The target was Cmr5, a protein associated with the type III-B CRISPR RAMP module, from Cyanophyceae; the sequence used may represent a single domain.

Target sequence: MAWKTYDLDQQAQNLVLTAKKRNSDSLNQAYKMRMAIAYGLERFWGEQLRLAKQDPDKAAFWKDTWAALVKIVDKAGITLPNDAVKADNTQAVQAMSEKLWKIPLEDQRVILAVLAQLCDAIVWWTQRYKD

Starting minibinder, 85 residues: SERRRRIRNLIELLANMIDAKLDDDDITDEERAALERSREAVEAASEGDLSPIREAAREIRSNPILQVIYLLMIRLLAARFPDEQ

Co-folded model of the target and the binder:
């Protein structure tokens, strides 16, 4: 139905199963994502770029988590940027960072709280599915 | 409509955030009671009555633990009653 929306738990389950199918070792990123929230949205977003060359499967888990967050907060009318950016495009990385820094404080609080709940669920599903 | 869709989405997000917080073993009894009243307010909102959301928002606006729920309630009220802002 058009008025149903995704459950945070369903989003977390899908993210973990997708990450596990890609590479079960990438599931060790779940706790790191949960901890990274304390350093803010720009730092969280940037992990997908830092990991892109050295561990693309880990980078994809961070990227997918960000994309899910974008969709969830859009439901509240909050635009969270998700520009397609490659690490070697310094201008695009800077532009994205500036967008994230300029998000109004009250919106940042909502986004970070939603991200914390999403990451708590991700950690829980990671424990369920790790072997 | 876009406005009706936004109101429905906010109600569902509020319910999810409240339910997630209610599962937190670290909340106080006072916080649990306020969250349960907030959850009832969300149910009333889903039936078209936003008076309980106004009351719940006033109750929780000064509690930092519940601030995000308060901010989402304010967004819901603004979406439903845009001329009051």
């Amino acid at each position: 139905m058009a008025w149903k929306t995704y459950d945070l738990d369903q989003q977390a389950q899908n993210l973990v199963l997708t990450a596990k199918k890609r590479n079960s070792d990438s599931l060790n990123q779940a706790y790191k994502m949960r901890m990274a929230i304390a350093y803010g949205l720009e730092r969280f977003w940037g992990e997908q770029l830092r990991l892109a060359k050295q561990d693309p499967d880990k980078a994809a888990f961070w990227k997918d988590t960000w994309a899910a967050l974008v969709k969830i907060v859009d439901k509240a009318g909050i635009t969270l940027p998700n520009d397609a950016v490659k690490a070697d495009n310094t201008q695009a990385v800077q532009a994205m960072s500036e967008k994230l820094w300029k998000i109004p404080l009250e919106d940042q609080r909502v986004i970070l709280a939603v991200l914390a709940q999403l990451c708590d669920a991700i950690v829980w599903w990671t424990q369920r599915y790790k072997d | 409509s876009e406005r009706r869709r936004r109101i429905r989405n906010l109600i569902e997000l509020l319910a999810n955030m409240i339910d997630a917080k209610l599962d937190d073993d670290d909340i106080t009894d006072e916080e649990r009671a306020a969250l349960e009243r907030s959850r009832e307010a969300v149910e009333a909102a889903s039936e078209g009555d936003l008076s309980p959301i106004r009351e719940a928002a006033r109750e929780i606006r000064s509690n930092p633990i519940l601030q995000v729920i308060y901010l989402l309630m304010i967004r819901l009220l603004a979406a439903r009653f845009p001329d009051e802002q």

The site was a largely helical surface with hydrophobic residues (A76, I78, V110, A113, V114) bordered by polar and charged ones (K75, E106, D107, R109, Q117). The starting binder met it with helices 1 and 4. All structures and effects on binding reported here came from computation, not experiment.

## Variant 1: E12A/L13I

In binder helix 1, E12 had no steady contact with the target, and L13 only grazed target I72 and A76. The double replacement was predicted to give a better binder and was carried forward. A12 packed on target W3 and I13 on Y6 and A76, while binder A20 lost its packing on Q117. Hydrophobic contact with the target's N-terminal aromatic residues may have helped, although this variant could not separate the replacements.

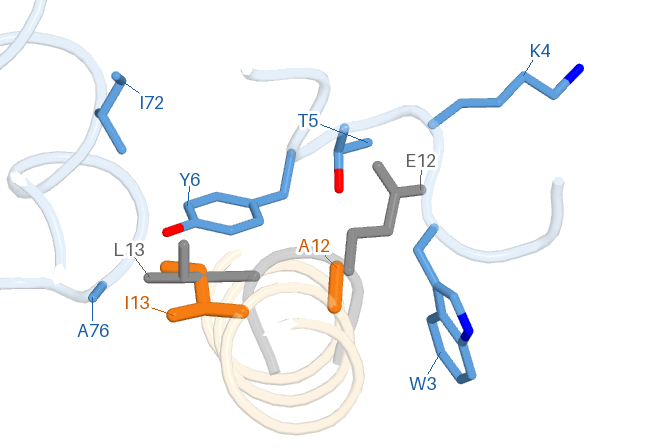
E12A/L13I near target W3, Y6, I72 and A76, with old side chains gray, new ones orange and target residues blue. The close-ups each come from a single predicted structure, whose polar contacts are dashed; the text counts only contacts that most of the models share.

## Variant 2: I11R

Binder I11, in helix 1, packed on target W3. The I11R variant was predicted to bind far less strongly. Arginine still packed on W3, and binder E43 gained packing and a hydrogen bond there, but binder R6 and R75 lost their hydrogen bonds to the backbone of target K75 and A76, respectively. A long, charged side chain probably fitted beside the indole ring less well than compact isoleucine.

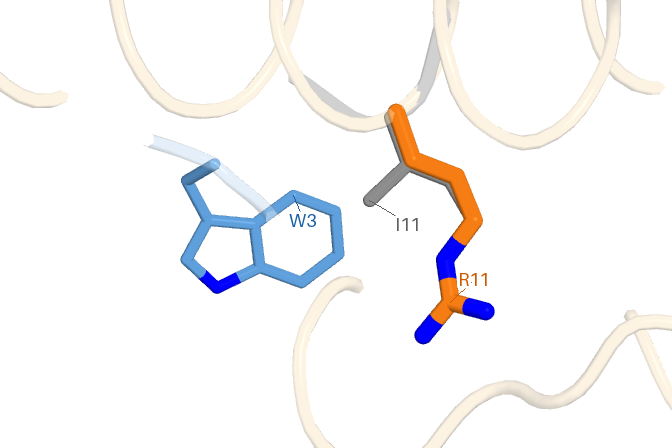
I11R beside target W3.

## Variant 3: R6S

Binder R6, early in helix 1, hydrogen-bonded to the backbone of target K75 and packed on A76 and G77. Against the best design so far, R6S was computed to be far worse. Serine barely reached those residues. The packing of binder I11 on W3 and the bond from binder R75 to the A76 backbone also disappeared. Serine was probably too short to hold this end of the helix against the target.

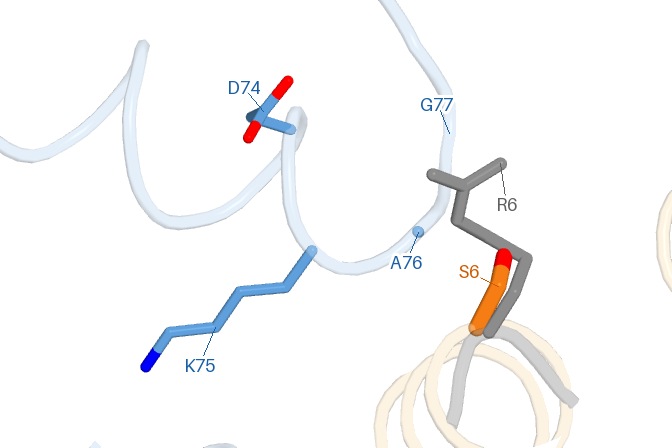
R6S with target K75, A76 and G77.

## Variant 4: R6G

The same arginine, lying across target K75, A76 and G77, was replaced with glycine. Modelling marked R6G as a much poorer binder. Only a faint contact with K75 remained, and binder I11 and R75 suffered the same losses as with serine. Glycine can also destabilize a helix, but the shared outcome pointed to the missing long side chain.

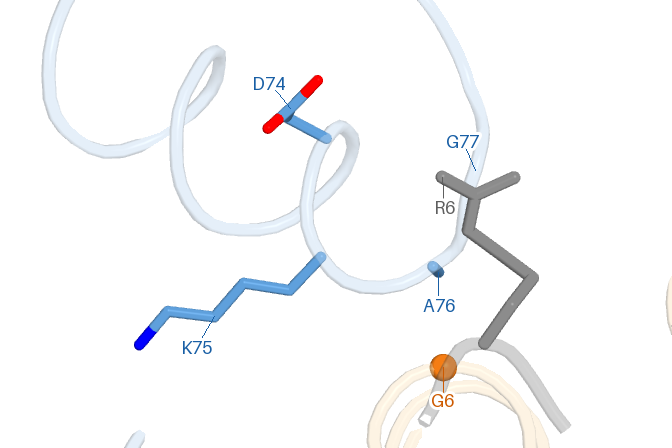
R6G with target K75, A76 and G77.

## Variant 5: I11W

Binder I11, which rested on target W3, was replaced with tryptophan. The I11W variant was expected to bind far more weakly. It could not be placed confidently on the target, so its contacts were unknown. Together with I11R, this suggested that the position had little room for a side chain larger than isoleucine.

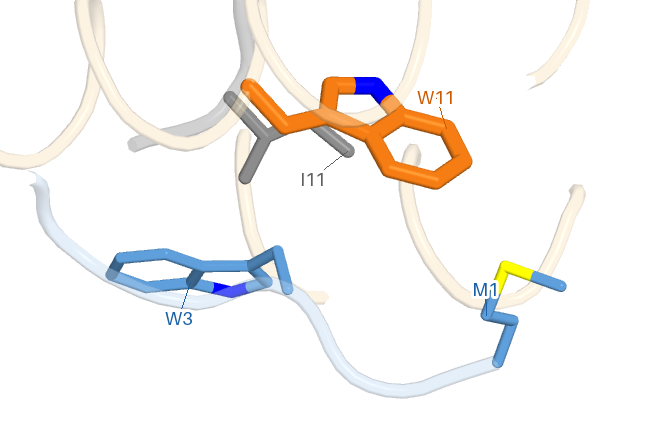
I11W near target M1 and W3.

## Variant 6: N16R/A20I

In binder helix 1, N16 packed on target Y6 and hydrogen-bonded to Q117, which A20 only brushed. Relative to the best design so far, the predicted binding of N16R/A20I was far worse. No reliable binding arrangement emerged. Both replacements added bulk near Q117 and may have crowded it, but neither could be blamed individually.

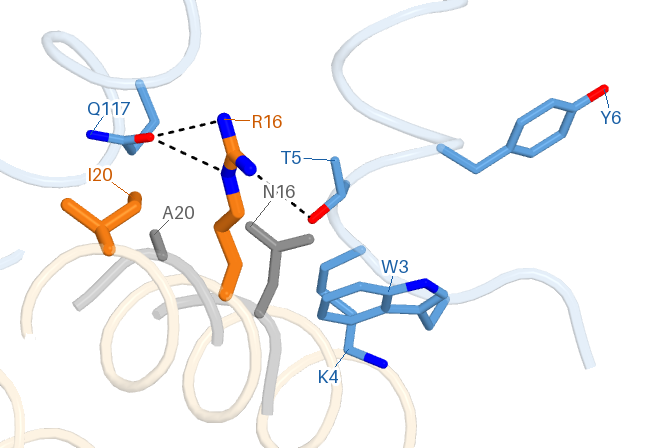
N16R/A20I near target Y6 and Q117.

## Variant 7: E43F/R75E

Binder E43, in helix 2, made marginal contact with target W3. Binder R75, in helix 4, formed a salt bridge with target D107, packed on I78 and hydrogen-bonded to the A76 backbone. E43F/R75E was predicted to be a much worse binder, and its position on the target was uncertain. Glutamate would be unable to keep the salt bridge and might repel D107, although E43F could also have contributed.

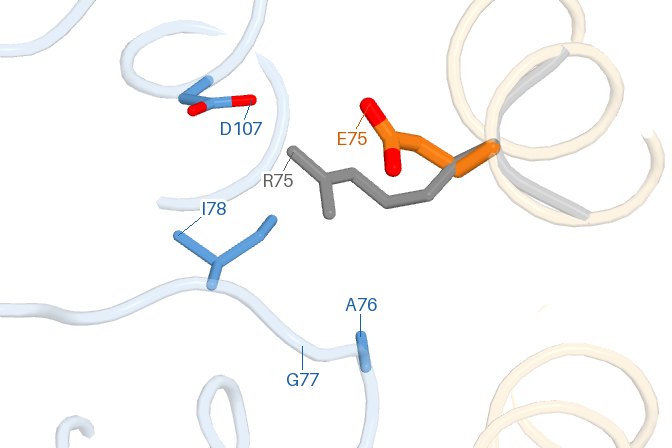
R75E, with the variant laid onto the earlier design's pose, near target A76, I78 and D107.

## Variant 8: I13V

Binder I13 packed on target Y6 and A76 from helix 1. The I13V variant bound far less strongly in the prediction. Valine kept these contacts and added K75, and binder E43 packed on W3. However, binder R6 lost its bond to the K75 backbone and its packing on A76 and G77. Removing one methylene group may have reseated the helix at the expense of R6.

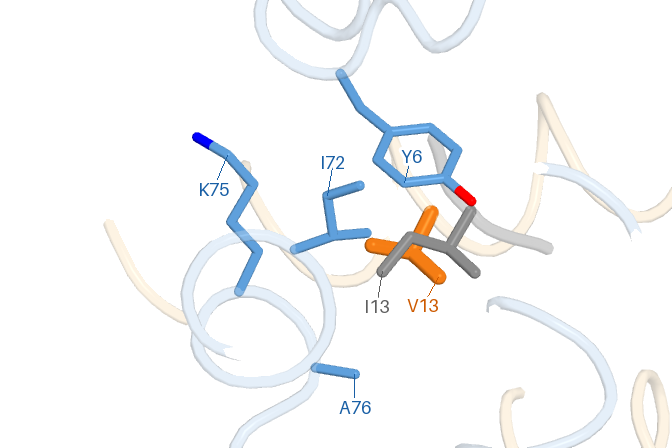
I13V among target Y6, I72, K75 and A76.

## Variant 9: A12R

Binder A12 lay against target W3. Compared with the best design so far, A12R was computed to be worse. Arginine packed on Y6 instead, and the hydrogen bonds from binder R6 and R75 to the target backbone were lost. A small side chain probably allowed a closer approach to W3 than a long, charged one.

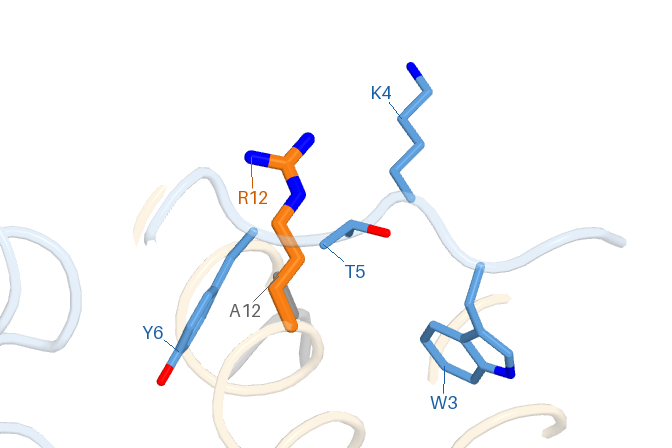
A12R near target W3 and Y6.

## Variant 10: N9Q

Binder N9, in helix 1, packed on target K75 and hydrogen-bonded to its backbone. N9Q was modelled as a better binder and became the best design so far. Glutamine bonded to the backbone of I72 instead and packed on K75 and A76, a fit that may have suited the helix better. Binder R6 and R75 lost their hydrogen bonds to the target backbone here too, so that loss alone was unlikely to explain the earlier declines.

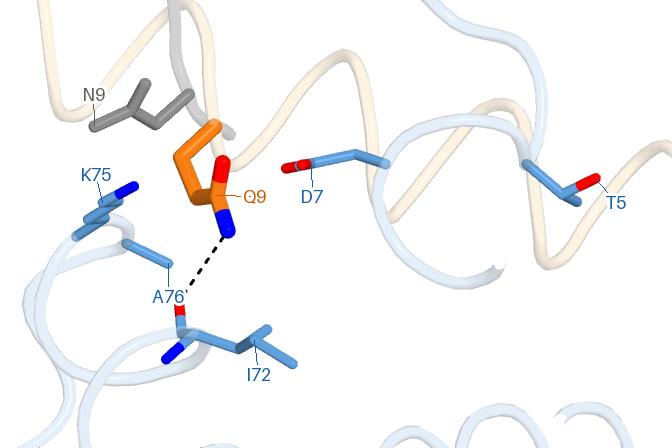
N9Q with target I72, K75 and A76.

## Variant 11: Q9A

The new binder Q9, bonded to the target I72 backbone and packed on K75 and A76, was replaced with alanine. The Q9A variant was predicted to bind about as strongly, and Q9 was retained. Alanine kept only the packing on K75, so glutamine's hydrogen bond appeared dispensable. Both residues favor helices more than asparagine does, which might better explain the earlier gain.

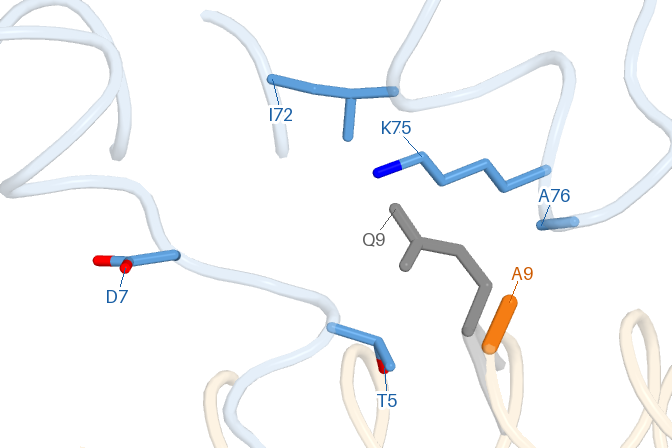
Q9A with target I72, K75 and A76.

## Variant 12: R8Y

Binder R8, in helix 1, had no persistent target contact. Against the best design so far, R8Y was computed to be roughly equivalent and was not adopted. Tyrosine only skimmed target W3, probably lying too far from the interface for its ring to matter.

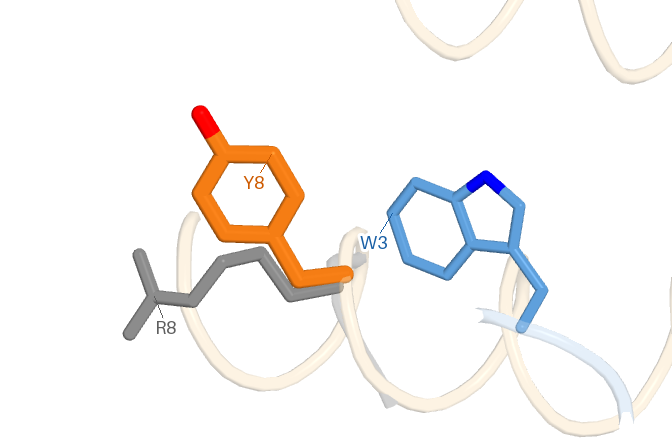
R8Y near target W3.

## Variant 13: Q67V

Binder Q67, in helix 4, packed on target R109. The prediction marked Q67V as a poorer binder. Valine kept only slight contact with R109. Its short, branched side chain probably could not lie along the arginine as glutamine did, and it is also less suited to a helix.

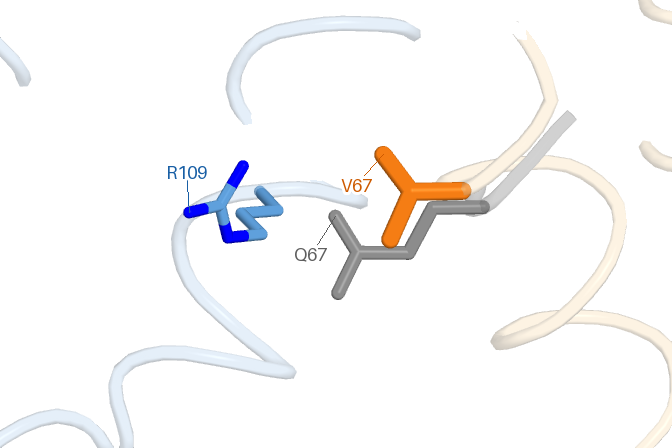
Q67V beside target R109.

## Variant 14: A20S

Binder A20 sat in helix 1 at the fringe of target Q117. The A20S variant was expected to bind about equally well, and alanine was kept. Serine touched Q117 just as lightly and gained no hydrogen bond, suggesting that either small residue suited this peripheral position.

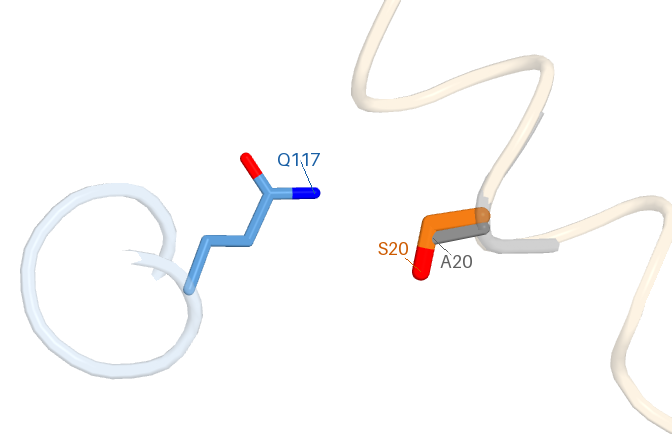
A20S beside target Q117.

## Variant 15: N16R/L71A

Binder N16 now packed on target T5 and made a backbone hydrogen bond with Q117, while L71, in helix 4, packed on target E106 and V110. Relative to the best design so far, N16R/L71A was far worse in computed binding. The complex could not be modelled with confidence. Alanine would remove hydrophobic cover from V110, and arginine might crowd helix 1. N16R featured in both pairs that fared this way with Q117 nearby, but it was never tested alone.

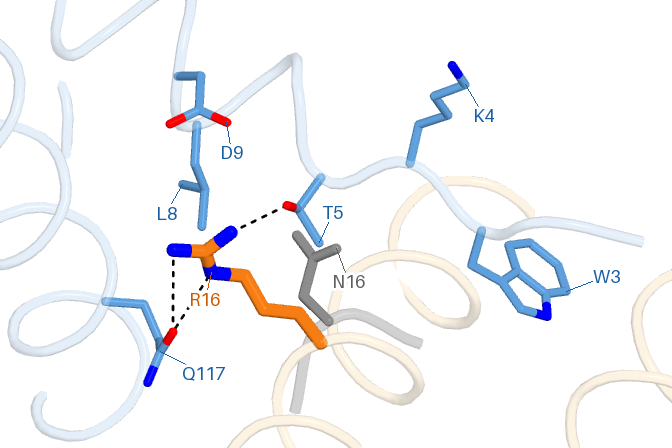
N16R near target T5 and Q117.

## Variant 16: A12E

Binder A12, packed on target W3, was returned to the starting glutamate. A12E was predicted to make a worse binder. Glutamate made only glancing contact with W3 and Y6. This reversal isolated position 12 and suggested that E12A had supplied at least part of the first gain. With either charge disfavored, small size or nonpolar character probably mattered here.

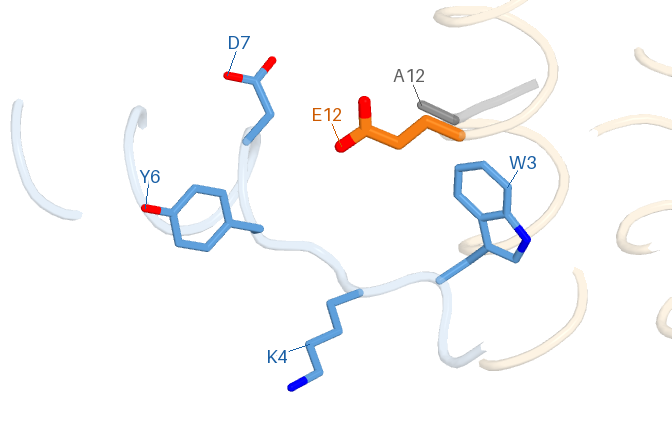
A12E near target W3 and Y6.

## Variant 17: V68D

Binder V68, in helix 4, packed on target R109, V110 and A113. The V68D variant was predicted to bind much less strongly, and no dependable placement was found. Although R109 offered a positive charge nearby, burying a carboxylate against V110 and A113 would probably cost more than a salt bridge could repay.

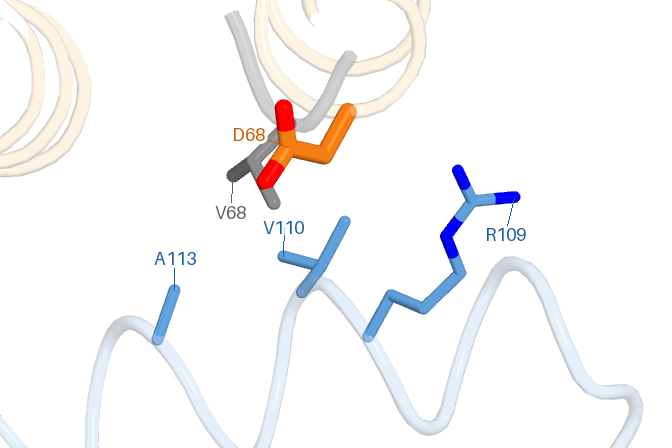
V68D with target R109, V110 and A113.

## Variant 18: A15W

Binder A15, in helix 1, packed on target W3. Against the best design so far, A15W was computed to be better, and it was kept. Tryptophan also packed on W3, and binder V42 and E43, in helix 2, gained packing on the same residue. The larger ring probably helped enclose W3 between helices 1 and 2, using room that position 11 apparently lacked.

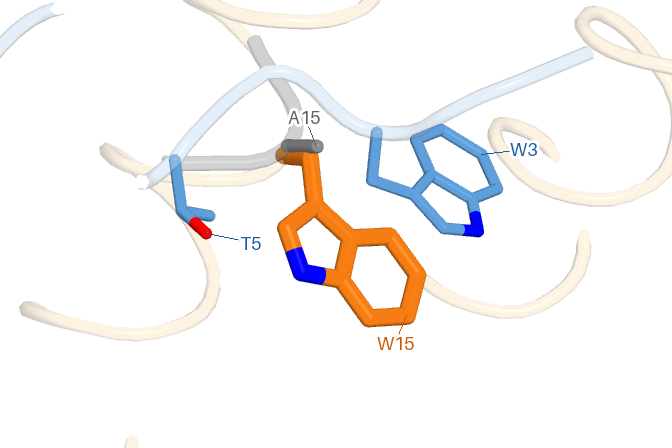
A15W near target W3 and T5.

## Final design and target preferences

The best design overall carried N9Q/E12A/L13I/A15W. Its predicted binding was far better than that of the start, and its interface was modelled with confidence.

Final sequence: SERRRRIRQLIAILWNMIDAKLDDDDITDEERAALERSREAVEAASEGDLSPIREAAREIRSNPILQVIYLLMIRLLAARFPDEQ

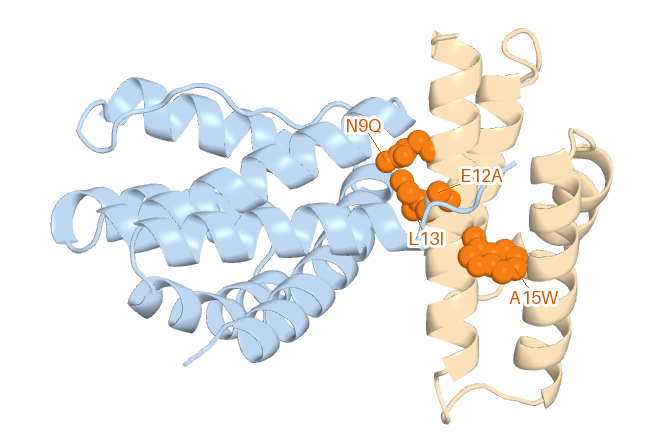
The final complex, with the target pale blue, the binder pale orange and side chains that differ from the start as orange spheres.

The predictions favored a mainly hydrophobic enclosure for target W3, formed by binder I11 and W15 with V42, E43 and S46. Size preferences were specific to each position: tryptophan at 15, isoleucine over arginine or tryptophan at 11, and alanine over long, charged residues at neighboring 12.

Further along helix 1, they favored a long arginine at 6 against target A76 and G77, glutamine or alanine at 9 beside K75, and isoleucine over valine at 13, which finally packed on V114. Binder L10 covered A76 and M17 covered A113, V114 and Q117, though neither was varied. Positions 8 and 20 tolerated the single replacements tried.

In helix 4, the predictions favored glutamine at 67 along target R109 and a nonpolar residue at 68 against R109 and A113, with binder L71 and L72 covering V110 and R75 pairing with D107. Support for keeping binder N16, L71 and R75 came only from paired replacements. The changes most clearly disfavored were shortening R6 or I13, enlarging I11, and putting a negative charge at position 68.